# An antibody Fv against RNA 2',3'-cyclic phosphodiesterase

The target is RNA 2',3'-cyclic phosphodiesterase from Erysipelotrichales: MRRVYYALTFDQEATNKIITNVNILKANALQIKPIPENSIHMTMAFLGEVEESMIDELLEIRDEISFEPFSFNLDYLDSFPDRNSRLYYLGTNQSEELYALQKSLVKKLYQHKIAFHDRQFLPHVTLSRKTVLKKEPKMLLPINCTITSLELLESIPYKETRIGIPVKKIANE

The starting Fv, with heavy (HC) and light (LC) chains each numbered sequentially: VH: EVQLVESGGGLIQPGGSLRLSCAASGLTISSNYMSWVRQAPGKGLEWVSVLNTDGFTNYAGSVKGRFTISRDNSKNTLYLQMNSLRAEDTAVYYCARSNIHNALDVWGQGTTVTVSS VL: DIQMTQSPSSLSASVGDRVTITCRASQSIDDELNWYQQKPGKAPKLLIYAASNLQSGVPSRFSGSGSGTDFTLTISSLQPEDFATYYCQQSLYGNLQTFGPGTKVDIK

Predicted complex (target, then binder):
């Protein structure tokens, strides 16, 4: 079983600006588990644990999805509750292109009868987990993000967090 | 105030058809994942069907092929068309909204369907 | 399909007791487990979402824990208004949800 998800990744300029905001949170936190640079992403669909035999089909689905490159902004800081702490993320105001891409992906997943975590799409970039802030700081926003590709990533343990690595075809030449 | 109100329940003979409605106020049906959940007399909760924001649907195996979930966005109303009804379909039927975490955080008060000769 | 079980099926307890209800999934559902309270003649009410997060307006005597396949709902000090049936529900896939069979809590 492999833990996989479809995601957008960011160029170095956007990644650097996202990391700057992670560092602002760190400076204002009583406790924090910051996202590593190599884990910065926007999840488009989370599949969870899948059989190894599914991997090539999931890559084919990615390759079937076509879209024009587009841009959107990360606009605001928000969080999800986690009992006595929070997950902090950057969100975006509505982007027609981003939602259209996610809808195209979901349509393909349904057509191929792929099980996935089907839930209302809330586009977000996680900055930290298990976070308790002293106060909520002013973030450096907006961040302009240019999107050219959709990725299939595998979630693997890394130190005390998880990172995403690109998935490769099983049938190697 | 967010509210869901079911209607359309009643007494029907086996093999009959019935359409349930769920009128929403304070939320937009087409912007939310919406479910039907039923409860037979003296029994537990049973998920029946879901309609997602993109119009995709799924059904419990016990109702697949007989029930159809749909919506009318202009009326802000969810529907459950129930065909080929059986005695086992006798239940209170609830509509419910999924929040962003897929928990059912808004429920109607239910409408009763009785399938009996 | 993911099968959900609950234990016990029913219990009786006194006001002030600590009550624990367990829920098990037939496969891992991560933390995608929700708890509902239902009083006789009423619609269910969300108590806990994502295994451990308290829904707004729910008293702090309710708590949830667990991940993977084993989950618990705890009422730290049972009150008379907690007489109800409690259901767990997995929502891992969102488009195929399963409820547990319920646990009835009676006040002595």
């Amino acid at each position: 079983m492999r833990r996989v998800y479809y995601a957008l990744t960011f160029d170095q300029e956007a990644t650097n600006k996202i990391i700057t905001n992670v560092n602002i949170l760190k400076a204002n936190a009583l406790q924090i588990k910051p996202i590593p640079e190599n884990s910065i992403h926007m999840t488009m669909a989370f599949l969870g644990e899948v059989e190894e035999s599914m991997i090539d089909e999931l890559l084919e689905i990615r390759d079937e999805i076509s879209f024009e490159p587009f841009s959107f902004n990360l606009d605001y800081l928000d969080s999800f509750p986690d009992r006595n702490s929070r997950l902090y993320y950057l969100g975006t105001n509505q982007s027609e292109e981003l939602y259209a891409l996610q809808k195209s992906l979901v349509k393909k997943l349904y057509q191929h009868k792929i099980a996935f975590h089907d839930r209302q799409f809330l586009p977000h970039v996680t900055l930290s987990r298990k976070t308790v802030l002293k106060k909520e700081p002013k973030m450096l926003l907006p961040i302009n993000c240019t999107i050219t590709s959709l990725e299939l990533l595998e979630s693997i343990p890394y130190k005390e967090t998880r990172i995403g690595i690109p998935v490769k075809k099983i049938a190697n030449e | 105030e967010v509210q869901l109100v079911e209607s359309g329940g009643g007494l029907i003979q086996p093999g009959g058809s019935l359409r349930l409605s769920c009128a929403a106020s304070g939320l937009t049906i087409s912007s939310n994942y919406m479910s039907w959940v039923r409860q037979a007399p003296g029994k537990g909760l049973e998920w029946v069907s879901v309609l997602n924001t993109d119009g995709f649907t799924n059904y419990a195996g016990s109702v697949k092929g007989r029930f159809t979930i749909s919506r009318d966005n202009s009326k802000n109303t969810l529907y459950l068309q129930m065909n080929s009804l059986r005695a086992e379909d006798t239940a209170v039927y609830y509509c419910a909204r999924s929040n962003i975490h897929n928990a059912l955080d808004v429920w109607g008060q239910g409408t009763t369907v009785t399938v009996s000769s | 399909d993911i099968q959900m079980t609950q234990s016990p099926s029913s219990l009786s307890a006194s006001v002030g007791d600590r009550v624990t209800i367990t829920c098990r999934a037939s496969q891992s559902i991560d933390d995608e487990l929700n708890w509902y309270q239902q009083k006789p003649g009423k619609a269910p009410k969300l108590l806990i979402y994502a295994a451990s997060n308290l829904q707004s307006g729910v008293p702090s005597r309710f708590s949830g824990s667990g991940s993977g396949t084993d989950f618990t709902l705890t009422i730290s000090s049972l009150q008379p208004e907690d007489f109800a049936t409690y259901y767990c529900q997995q929502s891992l896939y969102g488009n195929l949800q399963t409820f547990g069979p319920g646990t009835k809590v009676d006040i002595k």

The structures here are modeled, so every effect on binding is a prediction rather than a measurement.

## The CDR3 loops

The first trial, HC N102Q, is predicted to be severely damaging. This CDR-H3 asparagine hydrogen-bonds to the backbone of target D118 and lies against target R119, both in a surface loop. With glutamine, the complex cannot be modeled reliably. The amide is conserved, so the extra methylene probably carries it past its backbone partner.

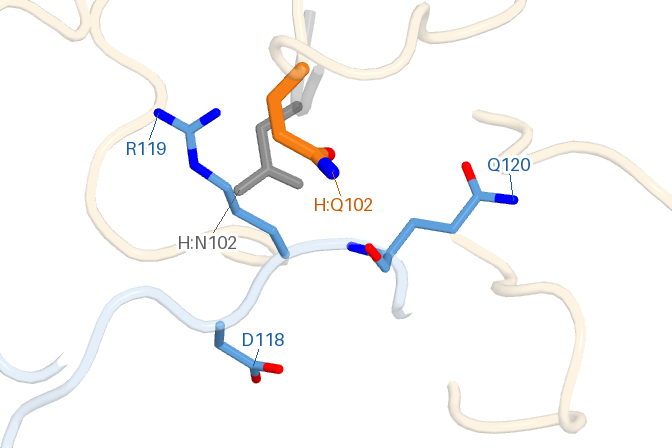
HC N102Q beside target D118, R119 and Q120, with the old side chain gray, the new one orange and target residues blue. Only one of the repeated predictions is pictured each time, with dashes for its possible hydrogen bonds; a bond that most other predictions lack is treated as absent in the text.

Next door, HC H101F gives a better predicted binder. The histidine has no consistent partner, whereas phenylalanine rests against F80 on a target strand, and HC I100 joins it there. A small hydrophobic cluster likely explains the gain. This design becomes the current lead.

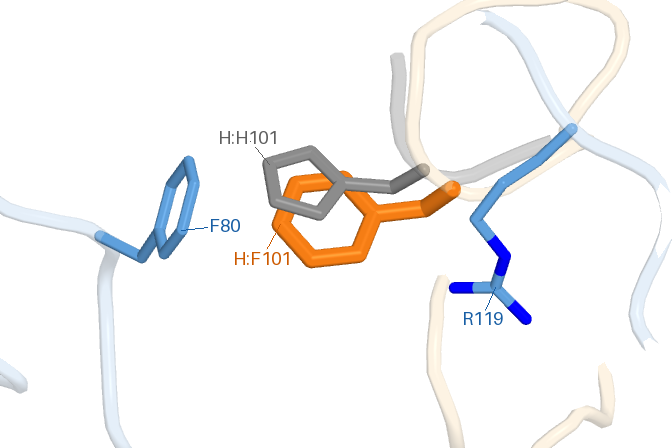
HC H101F with target F80 and R119.

LC N95R, in CDR-L3, makes a far poorer predicted binder. The asparagine only grazes target Y110 and D118, and with arginine no dependable binding arrangement emerges. A positive charge near an aspartate looks attractive, but there may be no room for so long a side chain.

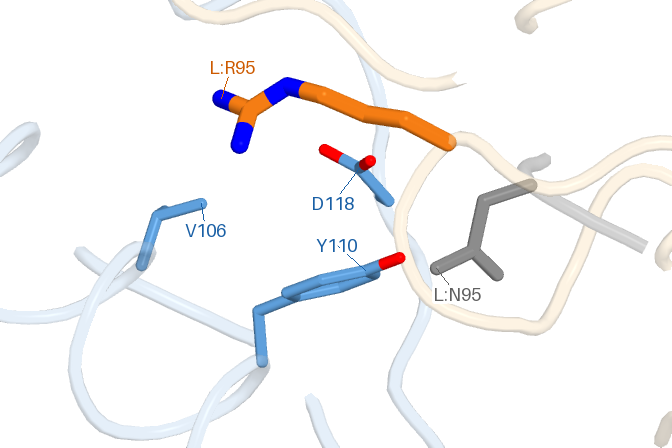
LC N95R with target V106, Y110 and D118.

## CDR-L1 and the aromatic contact of CDR-H3

In CDR-L1, LC D30W is predicted to be highly damaging. The aspartate forms a salt bridge with R3 on a target strand, which tryptophan cannot do. The model of the new complex is too uncertain to show where the ring would sit.

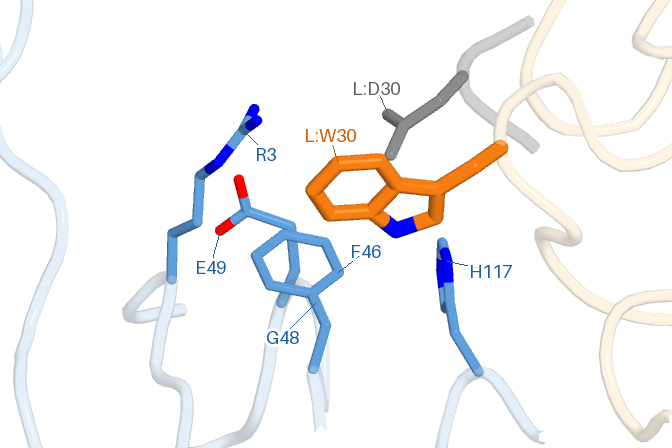
LC D30W with target R3, F46, G48, E49 and H117.

HC F101Y yields a poorer predicted binder. Where phenylalanine sits firmly against target F80, tyrosine only skims target F80, P81 and R119. Taken with the original histidine, this suggests that the site prefers a ring without polar groups.

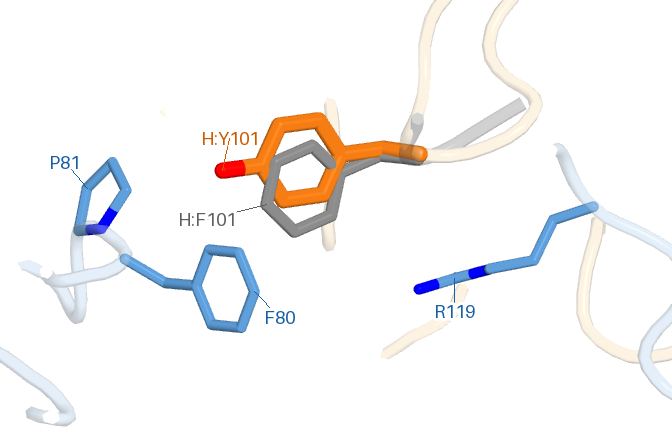
HC F101Y with target F80, P81 and R119.

The replacement LC E32D is predicted to be damaging. Glutamate forms a salt bridge with target R119, while the shorter aspartate only brushes that residue and target H117. New contacts appear, including a hydrogen bond from HC N52 to target D118, but HC I100 and F101 both lose target F80. In this design, the shorter reach seems to unsettle the wider interface.

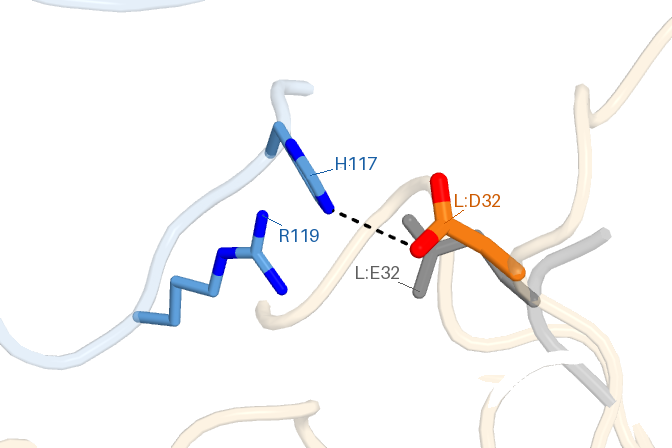
LC E32D with target H117 and R119.

## CDR-H2 and CDR-L3

HC D54Y is predicted to be advantageous. The CDR-H2 aspartate leans on K103 in a target helix without forming a salt bridge. Tyrosine keeps that contact, extends to target V106 and hydrogen-bonds to target Q102. It plausibly suits this mixed surface because the ring covers nonpolar atoms while the side chain still offers a polar group. The current lead now carries HC D54Y/H101F.

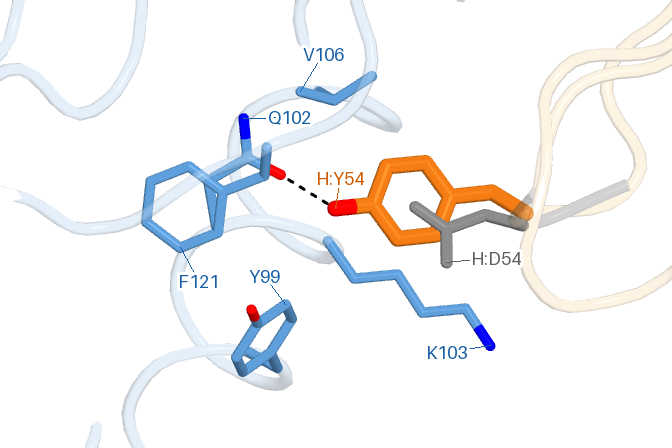
HC D54Y with target Y99, Q102, K103, V106 and F121.

LC Y93T is predicted to be tolerated, with essentially no change. Tyrosine lies across target A115, F116 and H117, whereas threonine makes only glancing contact with target D118. The salt bridge from LC D30 to target R3 also goes. In apparent compensation, LC N95 hydrogen-bonds to target Y110 and D118, and HC Y54 reaches target Y110. The current lead keeps its tyrosine.

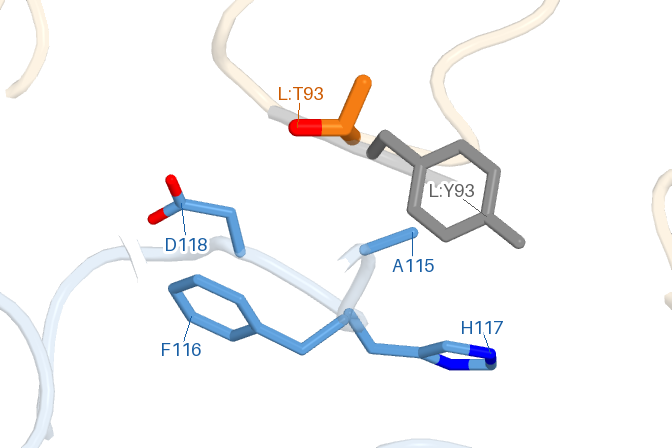
LC Y93T with target A115, F116, H117 and D118.

## The heavy chain at target F80 and the D118 loop

With HC I100S, the Fv is a poorer predicted binder. Isoleucine presses against target F80, but serine merely comes near target R119 and L122. A small polar side chain presumably cannot hold up its part of the hydrophobic cluster.

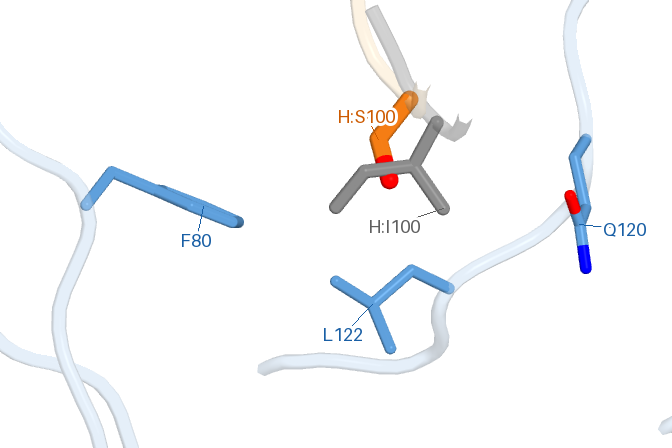
HC I100S with target F80, Q120 and L122.

HC Y33H, in CDR-H1, is predicted to be damaging. Histidine preserves the tyrosine's hydrogen bond to target D118 and its contact along target D118, R119 and Q120. What it loses is the hydrogen bond to the backbone of target R119, probably for lack of reach. A new bond from HC N52 to target D118 does not appear to make up for it.

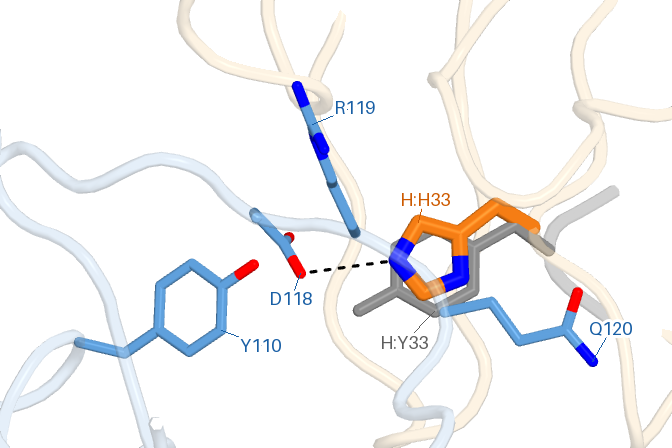
HC Y33H with target Y110, D118, R119 and Q120.

A far poorer predicted binder results from HC N102W. Tryptophan touches target D118 and R119 but lacks the asparagine's backbone hydrogen bond, and the Fv shifts on the target. HC S31 and N52 lose their hydrogen bonds to target Q120 and Y110, respectively, and HC I100 leaves target F80. The bulky ring seems to fit only by displacing the antibody.

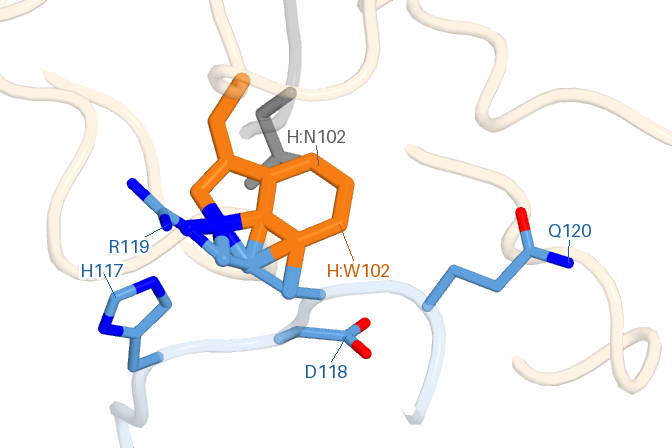
HC N102W with target H117, D118, R119 and Q120.

HC N102H is also predicted to be severely damaging. The asparagine's hold on the target D118 backbone gives way to a complex that cannot be placed with confidence. Glutamine, tryptophan and histidine can all donate hydrogen bonds, but all are larger than asparagine, so size and geometry probably govern this position.

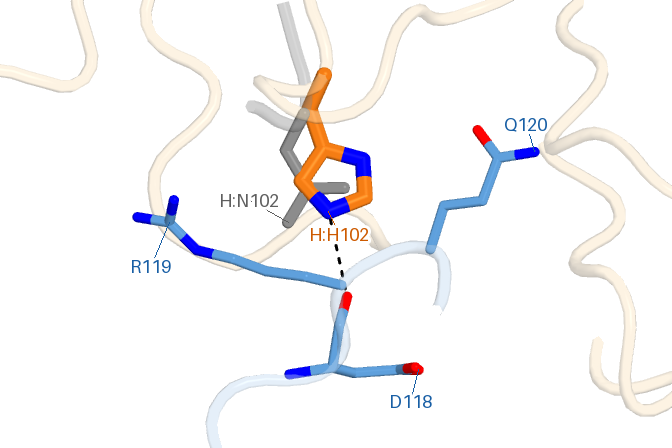
HC N102H with target D118, R119 and Q120.

## The light-chain loops and the target helix

Tried on the current lead, which now includes HC Y54, LC D30W is predicted to be advantageous. The salt bridge to target R3 is exchanged for broad contact between the indole and target R3, F46, G48 and H117. LC N95 also gains hydrogen bonds to target Y110 and D118, and HC Y54 meets target Y110.

The earlier trial of this replacement differed only in having HC D54. A firmer grip on the helix may let the tryptophan settle, though the contacts do not establish why the outcome reverses. LC W30 is carried forward in the current lead.

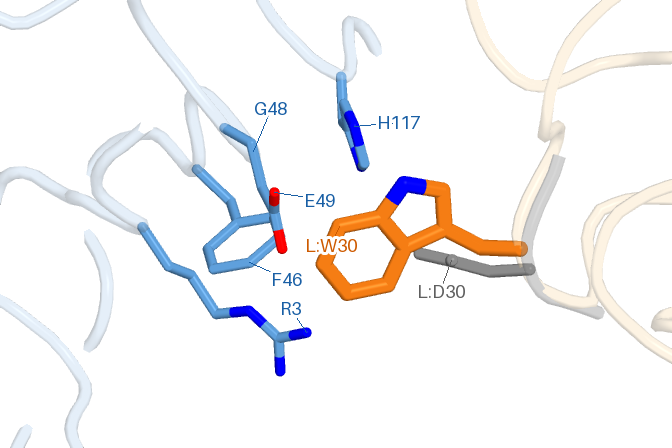
LC D30W with target R3, F46, G48, E49 and H117.

LC L92A, in CDR-L3, produces a much poorer predicted binder. Leucine lies against target H117, and alanine still touches it, even adding a hydrogen bond through its own backbone. Elsewhere, HC F56 and LC W30 gain contacts, but HC N52 and Y54 lose target Y110, and LC Y93 loses target H117. Leucine's bulk may help seat the Fv, although the local contacts alone do not explain so large a drop.

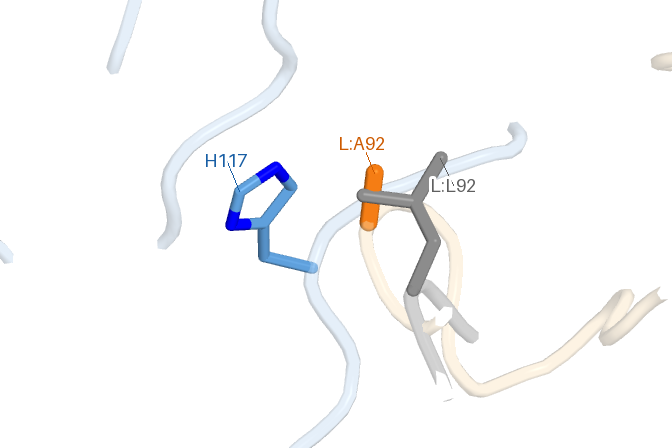
LC L92A with target H117.

In CDR-H2, HC F56L is predicted to be strongly damaging. Phenylalanine rests against target Y110, and leucine spreads over V106, K107 and Y110 of that helix. Despite this wider contact, HC N52 and Y54 both let go of target Y110, and LC W30 loses target G48. The flat ring may organize its neighbors in a way that a branched side chain cannot.

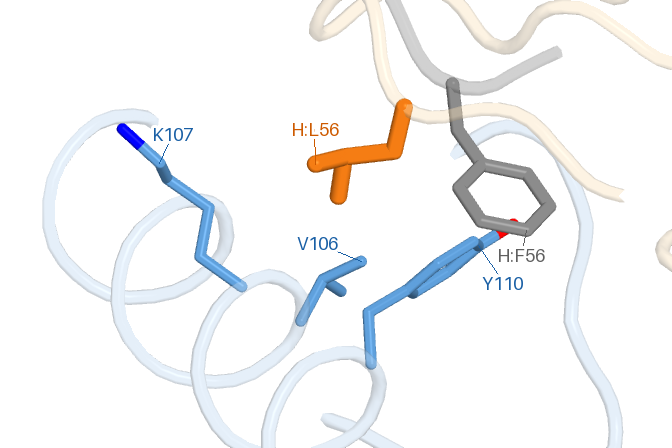
HC F56L with target V106, K107 and Y110.

LC S52L is predicted to be tolerated, neither helping nor hurting. This CDR-L2 serine is scarcely in contact with R83 in a target loop, and leucine makes a proper contact there, while LC Y93 trades target H117 for A115. Touching a probably exposed, flexible arginine seems to add little. The serine stays.

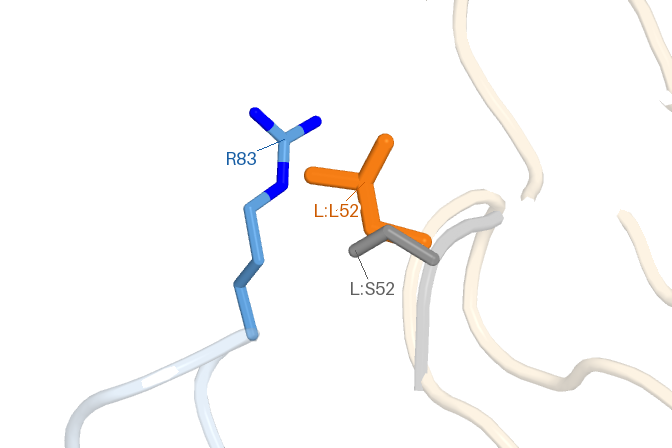
LC S52L with target R83.

On the current lead, LC E32D is predicted to be tolerated, with no clear gain or loss. This time aspartate keeps the glutamate's salt bridge to target R119, although LC N95 loses its hydrogen bonds to target Y110 and D118, and HC Y54 loses target Y110. Together, the two trials suggest that the shorter acid suffices when the surrounding interface lets it reach the arginine. Glutamate is retained.

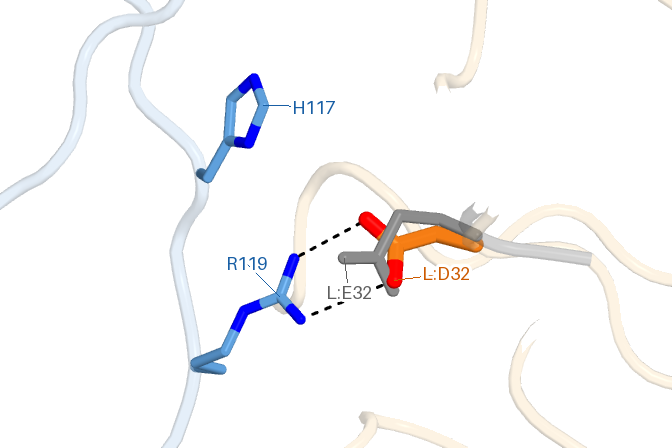
LC E32D with target H117 and R119.

## What the target wants from a binder

The best design overall combines HC D54Y/H101F with LC D30W, and is a far better predicted binder than the starting Fv: VH: EVQLVESGGGLIQPGGSLRLSCAASGLTISSNYMSWVRQAPGKGLEWVSVLNTYGFTNYAGSVKGRFTISRDNSKNTLYLQMNSLRAEDTAVYYCARSNIFNALDVWGQGTTVTVSS VL: DIQMTQSPSSLSASVGDRVTITCRASQSIWDELNWYQQKPGKAPKLLIYAASNLQSGVPSRFSGSGSGTDFTLTISSLQPEDFATYYCQQSLYGNLQTFGPGTKVDIK

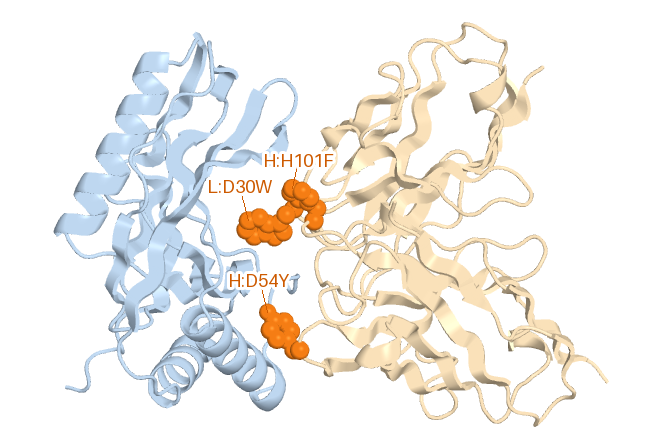
The whole final complex, with the target pale blue, the binder pale orange and the side chains that differ from the start as orange spheres.

The predictions favor a precise polar fit to the target loop around D118 and R119. That means asparagine at HC 102 and tyrosine at HC 33 for backbone hydrogen bonds, and an acid at LC 32, most dependably glutamate, for the salt bridge. Nearby, they favor the bulk of LC L92 against target H117 and the compact polar side chain of LC N95.

Around that loop, the models reward hydrophobic and aromatic side chains. Target F80 is best met by HC I100 and F101, and the helix from Q102 to Y110 by HC Y54 and F56. The patch around target R3 and F46 suits LC W30, though only with HC Y54 present in these trials. LC 52 and 93 appear more permissive.

The predictions argue against enlarging HC N102, putting arginine at LC 95, placing polar groups against target F80, or trimming HC Y33, HC F56 or LC L92. An extra contact is not enough on its own, and a replacement needs to be judged in the design that will carry it.